A helical surface that mixes exposed aromatic rings with acidic side chains poses a double problem: a binder has to cover the rings without stranding the charges away from water. The site here, on a bacterial DNA polymerase beta domain protein, was such a surface, and the binder was a nanobody. All structures and binding outcomes below came from computer prediction rather than measurement.

Target sequence: MQGDGTSILMKLAEKVRNKYPQARVWLFGSHARGTATKESDLDICVVLPEVHPDDRLAVSDMAWEIGFDCDVHVSTIVVSERNFEEGPVSSSPLVETIRTEGIAA

Starting nanobody, numbered sequentially along its chain: EVQLVESGGGLVQAGESLRLSCAASGSTGSIEPAGWYRQPPGKQREGVAAILELGGILYAESVKGRFAISKANAKNTVYLQMNSLRPEDTAVYYCKVAISGGLYWGQGTQVTVSS

This is the structural model for those sequences.
């Protein structure tokens, strides 16, 4: 099954929210900008209320599962709501990129 | 530099078995997630089986019950045991592994199943 970036974003968000109902999920990077090539990773940011080590692994596995079905590599980062909204990370190039070009699921 | 060496392909008759191996050399990180993909003649590449980081295993519906994926972490090797092979399993088989944040593909090994 082949999907575009937005379709894959929605599938991953649904899977993530089944385990993490309060998760916020963003597509960013070249797919969000419309400049992706066939070899481009799909870049996804998952924002959780709190982040534990096992949460990163679980989200990574969910992404791999979706990528397996769609023959695309889905790269994920997981950040806490505090880091996304407040602390020094909230002003980082990553979060600014998500704010300016990101697509929310 | 990480290198992937695939082996175990070949020509067999329907109903026979093959075991594919994909050995990673170079970097010594964990080889998870890891998976096998195949490209049948004239068709798009499709996923066959994968092992996820938390131990989950995926199979394409067409191979469930016939194929088994496994790994040997001490050898940095992932395997695909293919039983009850059918002509439609004919394809080039590729391994795909994540090592230390990098994603790597093997060069491919031909599996041909004659009736």
């Amino acid at each position: 099954m082949q999907g575009d970036g937005t379709s894959i974003l929605m599938k991953l968000a649904e899977k993530v929210r089944n385990k993490y109902p309060q998760a916020r999920v963003w597509l960013f990077g070249s797919h969000a900008r419309g400049t992706a090539t066939k070899e481009s990773d799909l870049d996804i940011c998952v924002v959780l209320p709190e982040v534990h080590p096992d949460d990163r692994l679980a989200v990574s596995d969910m992404a791999w599962e979706i990528g397996f079905d769609c023959d695309v590599h889905v790269s994920t980062i997981v950040v806490s709501e505090r880091n996304f909204e407040e602390g020094p990370v909230s002003s980082s190039p990553l979060v600014e990129t998500i704010r300016t070009e990101g697509i929310a699921a | 530099e990480v290198q992937l060496v695939e082996s175990g392909g070949g020509l067999v008759q329907a109903g026979e078995s093959l075991r594919l191996s994909c050995a990673a050399s170079g970097s010594t990180g964990s080889i998870e997630p890891a998976g096998w993909y195949r490209q049948p003649p004239g068709k798009q590449r499709e996923g066959v089986a994968a092992i996820l980081e938390l131990g989950g295993i995926l199979y394409a519906e067409s191979v469930k019950g016939r194929f088994a994926i496994s790994k040997a972490n001490a050898k940095n090797t992932v395997y695909l045991q293919m039983n009850s092979l059918r002509p439609e399993d004919t394809a080039v088989y590729y391994c795909k592994v994540a090592i230390s944040g990098g994603l790597y593909w093997g060069q491919g090994t031909q599996v041909t199943v004659s009736s």

In the starting model, the nanobody's Pro33 (CDR1), Lys96 and Leu103 (CDR3) gathered around the target's Trp64. Framework Tyr37 joined Ala50 and Leu58 of CDR2 against the target's Phe68, while CDR2 residues 52 to 54 lay along the helix near the target's Asp61. Framework Arg45 formed a salt bridge with the target's Asp71. Every change was made in the nanobody, and each variant was compared with its parent, the best design up to that point.

For the Leu54→Thr variant, the predicted strength of binding shrank. The leucine had rested against the target's Leu57, Ala58 and Asp61, with its backbone hydrogen-bonded to Asp61. Threonine gave no reliable pose; being short and branched next to the backbone, it may have suited this turn poorly.

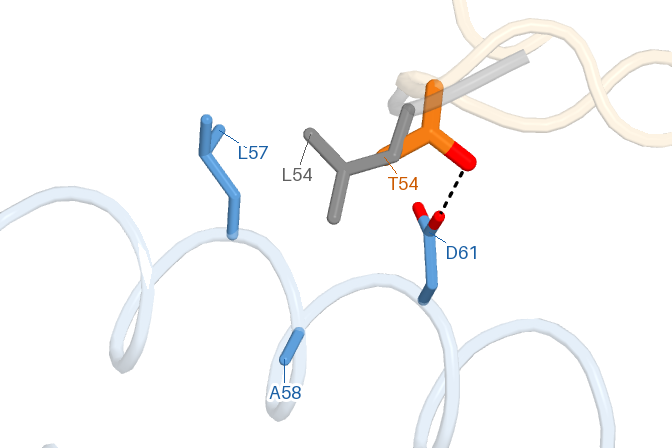
Leu54→Thr beside the target's Leu57, Ala58 and Asp61, with the old side chain gray, the new one orange and target residues blue. In every panel, a dashed line is a polar contact in that particular model; some don't hold up in repeat predictions, and the text doesn't count them.

Pro33→Tyr with Leu54→Asp seemed to leave predicted affinity about where it was. Tyrosine took over proline's contact with the target's Trp64, though the nanobody's Lys96 lost touch with that ring. Aspartate kept the backbone bond to the target's Asp61 but gave up Leu57 and Ala58 and brought like charges close together. Gains and losses may have cancelled, and the parent stayed.

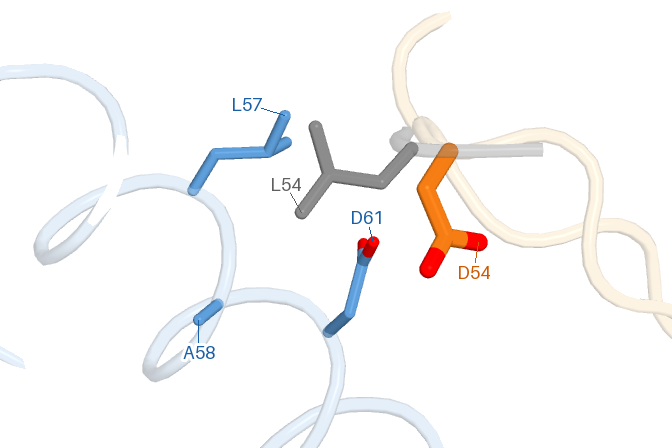
Leu54→Asp with the target's Leu57, Ala58 and Asp61.

The Leu52→Pro, Glu53→Asp variant was dropped, predicted to bind far worse. Leu52 had covered the target's Asp61 and Trp64, while Glu53 touched Leu57 and bonded to Asp61 through its backbone. The variant could not be placed with confidence. Proline restricts the backbone and might have distorted the loop.

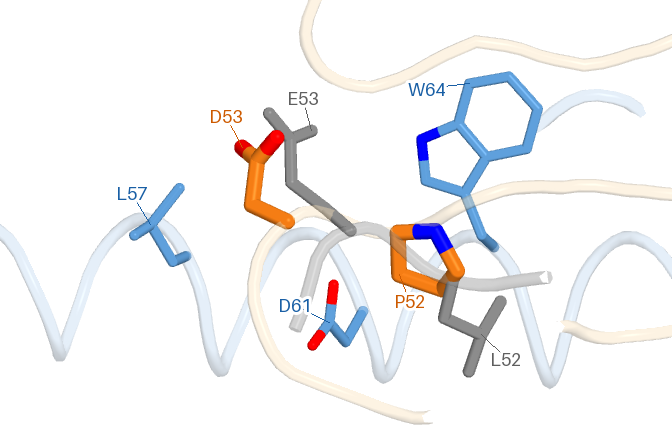
Leu52→Pro and Glu53→Asp with the target's Leu57, Asp61 and Trp64.

With Leu52→Ile and Ala98→His, computed binding weakened sharply, and no trustworthy pose emerged. Isoleucine is as greasy as leucine but differently shaped, and histidine added bulk in CDR3 where alanine had only grazed the target's Trp64. Either could have upset the fit around the ring.

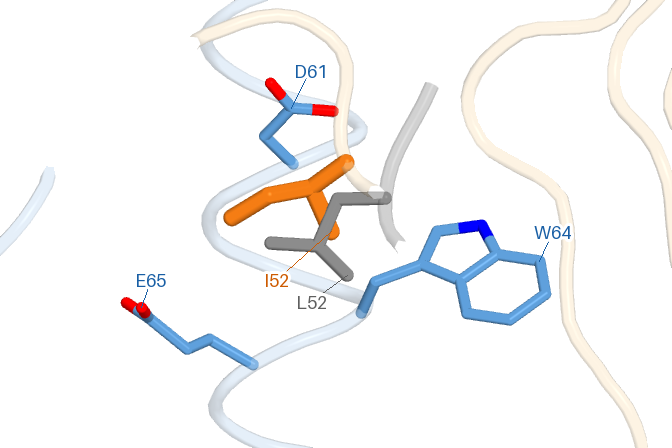
Leu52→Ile with the target's Asp61, Trp64 and Glu65.

Glu53→Arg with Leu54→Val appeared to leave modelled affinity lower. Both original residues had held the target's Leu57 and Asp61, and the new arrangement was uncertain. Arginine might seem a natural partner for an acidic helix, but it arrived with valine, which branches early as threonine does.

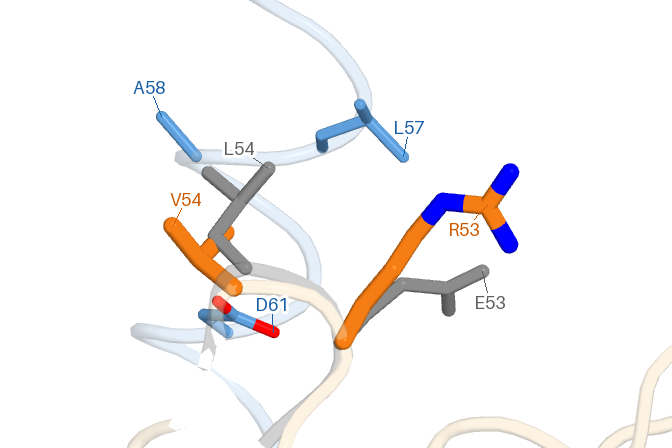
Glu53→Arg and Leu54→Val with the target's Leu57, Ala58 and Asp61.

The Leu58→Phe, Leu103→Ile variant was set aside, with far poorer predicted binding. Leu58 had leaned on the target's Glu65 and Phe68, and Leu103 on Trp64 and His73. Both replacements were hydrophobic, yet no dependable pose remained, suggesting that shape mattered as well as greasiness.

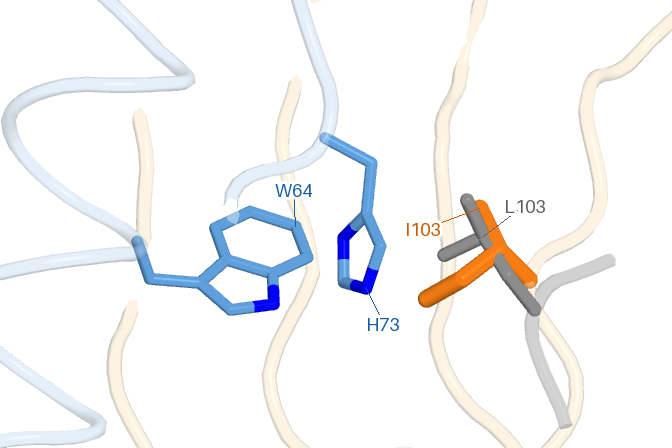
Leu103→Ile with the target's Trp64 and His73.

For Leu52→Val with Leu103→Lys, the expected strength of binding fell steeply. Both leucines had flanked the target's Trp64; one was shortened and the other exchanged for a charged residue. The complex was too uncertain to show which mattered more.

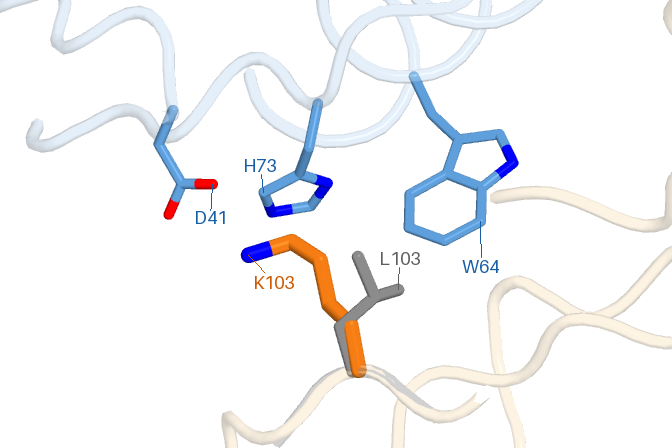
Leu103→Lys laid onto the parent's pose, with the target's Asp41, Trp64 and His73.

Leu52→Ile with Leu58→Glu left predicted affinity much lower, again without a credible pose. Besides reshaping the contact with the target's Trp64, this put an acid where leucine had met Glu65 and Phe68, plausibly inviting repulsion.

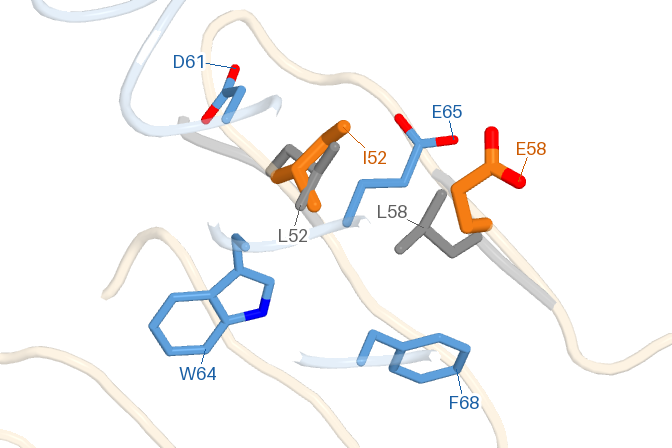
Leu52→Ile and Leu58→Glu laid onto the parent's pose, with the target's Asp61, Trp64, Glu65 and Phe68.

The Leu52→Pro, Leu54→Glu variant was discarded, modelled as binding far worse. It removed leucines that had lain along the target's helix from Leu57 to Trp64, and found no clear placement. Since an acid at 54 had been tolerated earlier, proline was the likelier culprit.

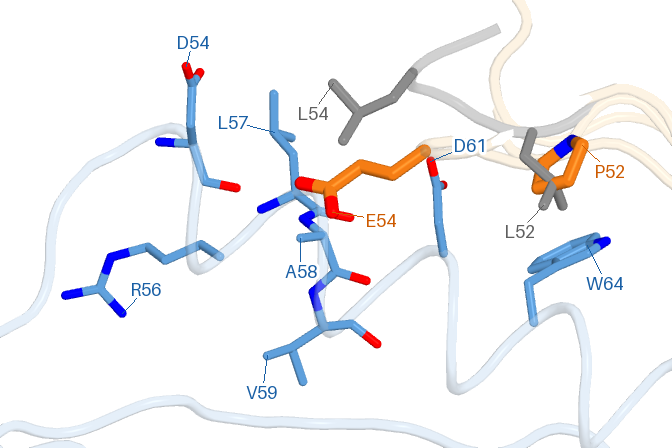
Leu52→Pro and Leu54→Glu laid onto the parent's pose, with target residues including Leu57, Ala58, Asp61 and Trp64.

For the Glu53→Asn variant, the predicted strength of binding grew. Asparagine retained the contact with the target's Leu57 and the backbone bond to Asp61, and added side-chain hydrogen bonds to Ser60 and Asp61. A neutral amide can donate to a carboxylate that glutamate would repel, which probably helped. This variant became the parent.

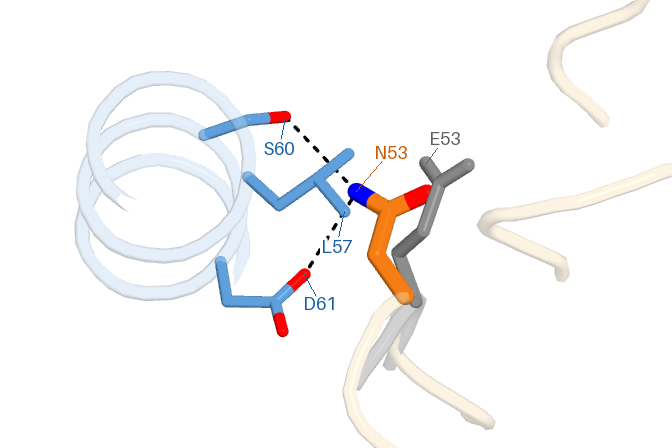
Glu53→Asn with the target's Leu57, Ser60 and Asp61.

Leu52→Tyr with Tyr59→Phe seemed to leave computed affinity far lower. In this parent, Leu52 sat against the target's Asp61, and Tyr59 of CDR2 only brushed Phe68. No convincing pose was found; a large ring at 52 may not have fitted against the helix.

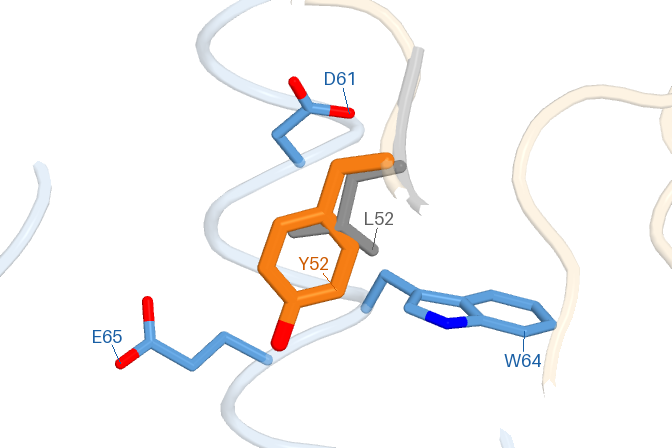
Leu52→Tyr with the target's Asp61, Trp64 and Glu65.

The Pro33→Ile, Leu103→Val variant was a keeper, predicted to bind better. Isoleucine still met the target's Trp64, valine still met Trp64 and His73, and the nanobody's Ala98 now settled against Trp64 too. The pair apparently improved the nonpolar fit around the tryptophan, and both changes passed into the new parent.

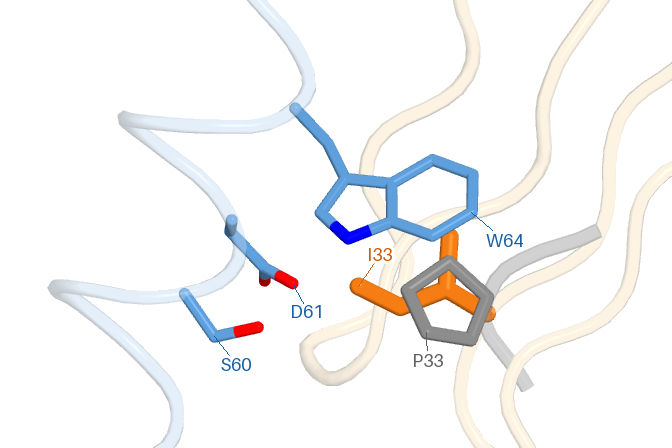
Pro33→Ile with the target's Ser60, Asp61 and Trp64.

With Asn53→Ala and Ala98→Glu, modelled binding strengthened. Alanine surrendered asparagine's side-chain bonding but kept the contact with the target's Leu57 and the backbone bond to Asp61. Glu98 lay against the target's Trp64 and hydrogen-bonded to it and to Ser60, while the nanobody's Glu32 in CDR1 gained a salt bridge to Arg56 and contact with Leu57. These gains presumably outweighed the loss, and the variant became the parent.

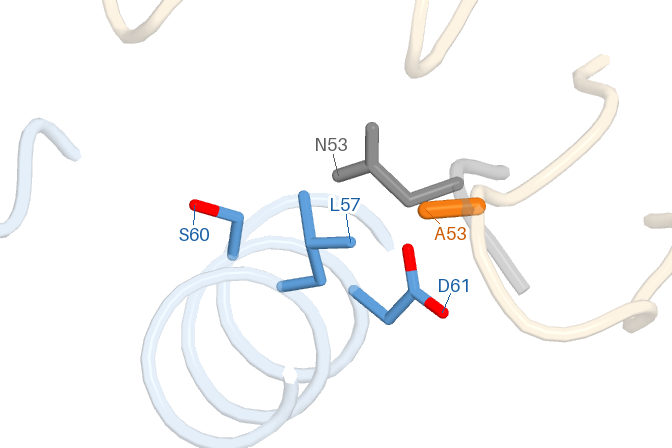
Asn53→Ala with the target's Leu57, Ser60 and Asp61.

Leu54→Ile with Glu98→Leu appeared to leave predicted affinity lower. Isoleucine reproduced leucine's contacts, but Leu98 could only rest on the target's Trp64, without the hydrogen bonds, and the nanobody's Glu32 lost its salt bridge. Its Gly55 gained a backbone bond to Asp61 and its Val103 a contact with Trp64, apparently too little to compensate.

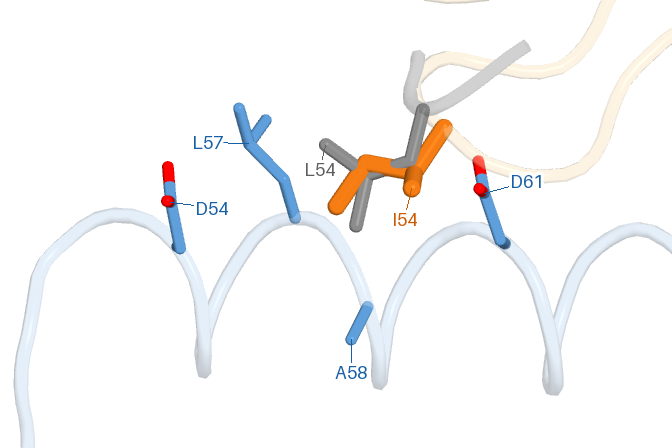
Leu54→Ile with the target's Asp54, Leu57, Ala58 and Asp61.

The Ala50→Ser variant brought no clear gain or loss in computed binding. Serine kept alanine's contact with the target's Phe68 and hydrogen-bonded to Trp64, which the nanobody's Leu52 also touched again. However, its Glu98 lost the bonds to Ser60 and Trp64. The tryptophan ring has a single NH to donate, so it may simply have swapped partners. The parent was retained.

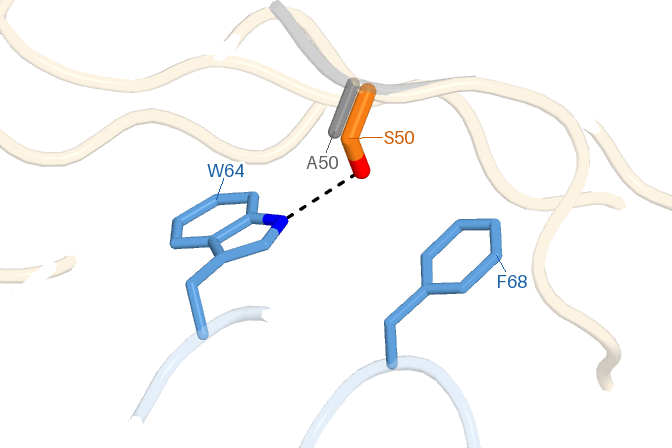
Ala50→Ser with the target's Trp64 and Phe68.

For Leu52→Gln with Val97→Ile, the predicted strength of binding shrank greatly. Leucine had spanned the target's Asp61 and Glu65; glutamine kept Asp61 and bonded to its backbone but lost Glu65. Residue 97 in CDR3 hardly reached Trp64 in either form. So modest a shift in contacts did not explain so large a loss.

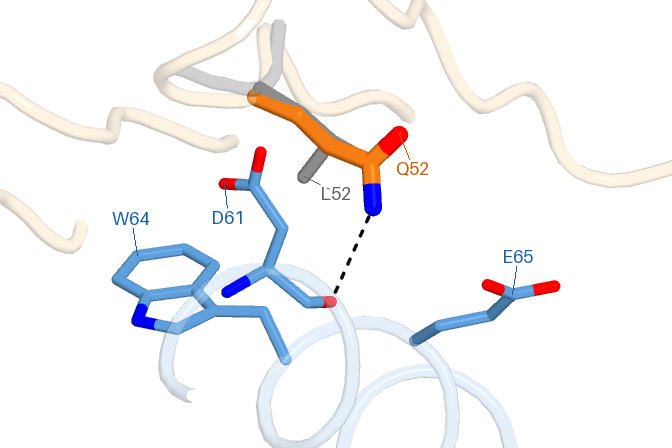
Leu52→Gln with the target's Asp61, Trp64 and Glu65.

Glu32→Asp with Ile33→Ser left expected affinity lower. Aspartate, a carbon shorter, held neither the salt bridge to the target's Arg56 nor the contact with Leu57. Serine touched only Trp64, where isoleucine had also covered Ser60 and Asp61. Although the nanobody's Leu52 regained Trp64, CDR1 seemed to need the longer side chains.

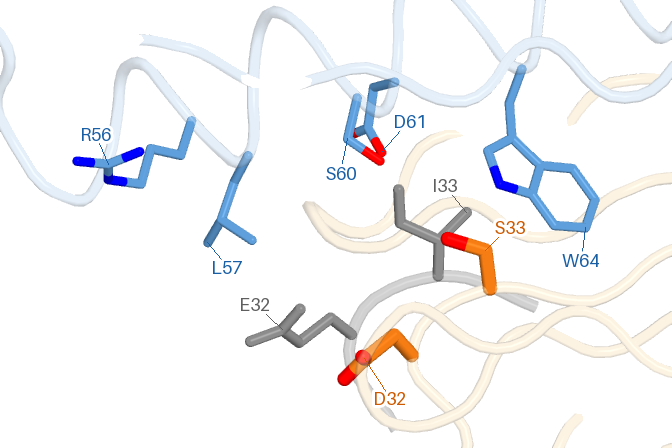
Glu32→Asp and Ile33→Ser with the target's Arg56, Leu57, Ser60, Asp61 and Trp64.

The Ala34→Leu, Tyr59→Asn variant was dropped, predicted to bind far worse. Ala34 in CDR1 had skimmed the target's Trp64, and leucine made no lasting contact. Residue 59 stayed at the fringe of Phe68, while the nanobody's Lys96 lost its packing on His73. These small differences left the result largely unexplained, though the nanobody's own fold may have been disturbed.

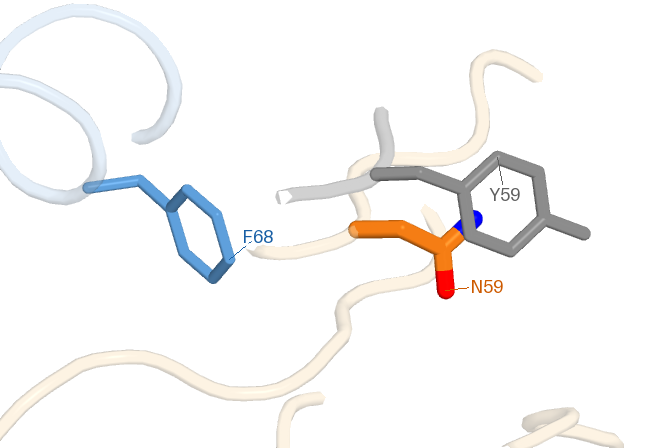
Tyr59→Asn with the target's Phe68.

The best design overall was therefore the last parent, carrying Pro33→Ile, Glu53→Ala (by way of asparagine), Ala98→Glu and Leu103→Val. It had a confidently modelled interface and was predicted to bind far better than the starting nanobody.

Final sequence: EVQLVESGGGLVQAGESLRLSCAASGSTGSIEIAGWYRQPPGKQREGVAAILALGGILYAESVKGRFAISKANAKNTVYLQMNSLRPEDTAVYYCKVEISGGVYWGQGTQVTVSS

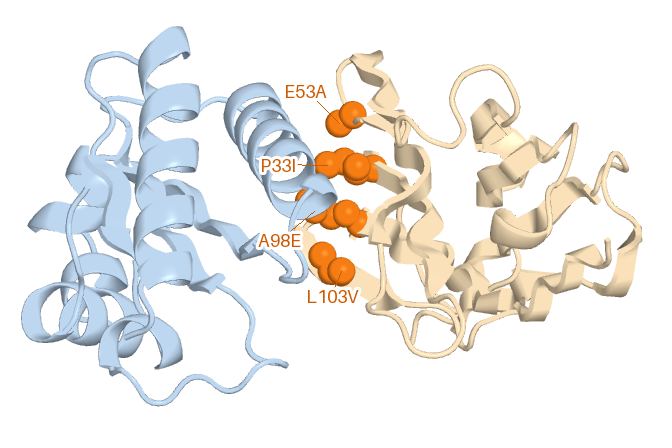
The whole final complex, with the target pale blue, the nanobody pale orange and side chains that differ from the start as orange spheres.

The predictions favored nonpolar cover for the target's aromatic residues: the nanobody's Ile33 on Trp64, its Tyr37, Ala50 and Leu58 on Phe68, and its Lys96 and Val103 by His73. Polar groups served where they could reach a partner, with Glu98 bonding to the target's Ser60 and Trp64, and Glu32 to Arg56. Along the target's Leu57 and Asp61, the models favored a small neutral residue at nanobody position 53 and leucine at 54, both bonding to Asp61 through the backbone.

Above all, the predictions favored keeping the nanobody's Leu52: every variant that replaced it fared far worse, although each carried a second change. They also argued against threonine at 54 and, less directly, valine or isoleucine there, against acids at 53 or 58 beside the target's own acids, and against shortening 32 and 33 together or trading the hydrogen bonds of Glu98 for purely nonpolar contact.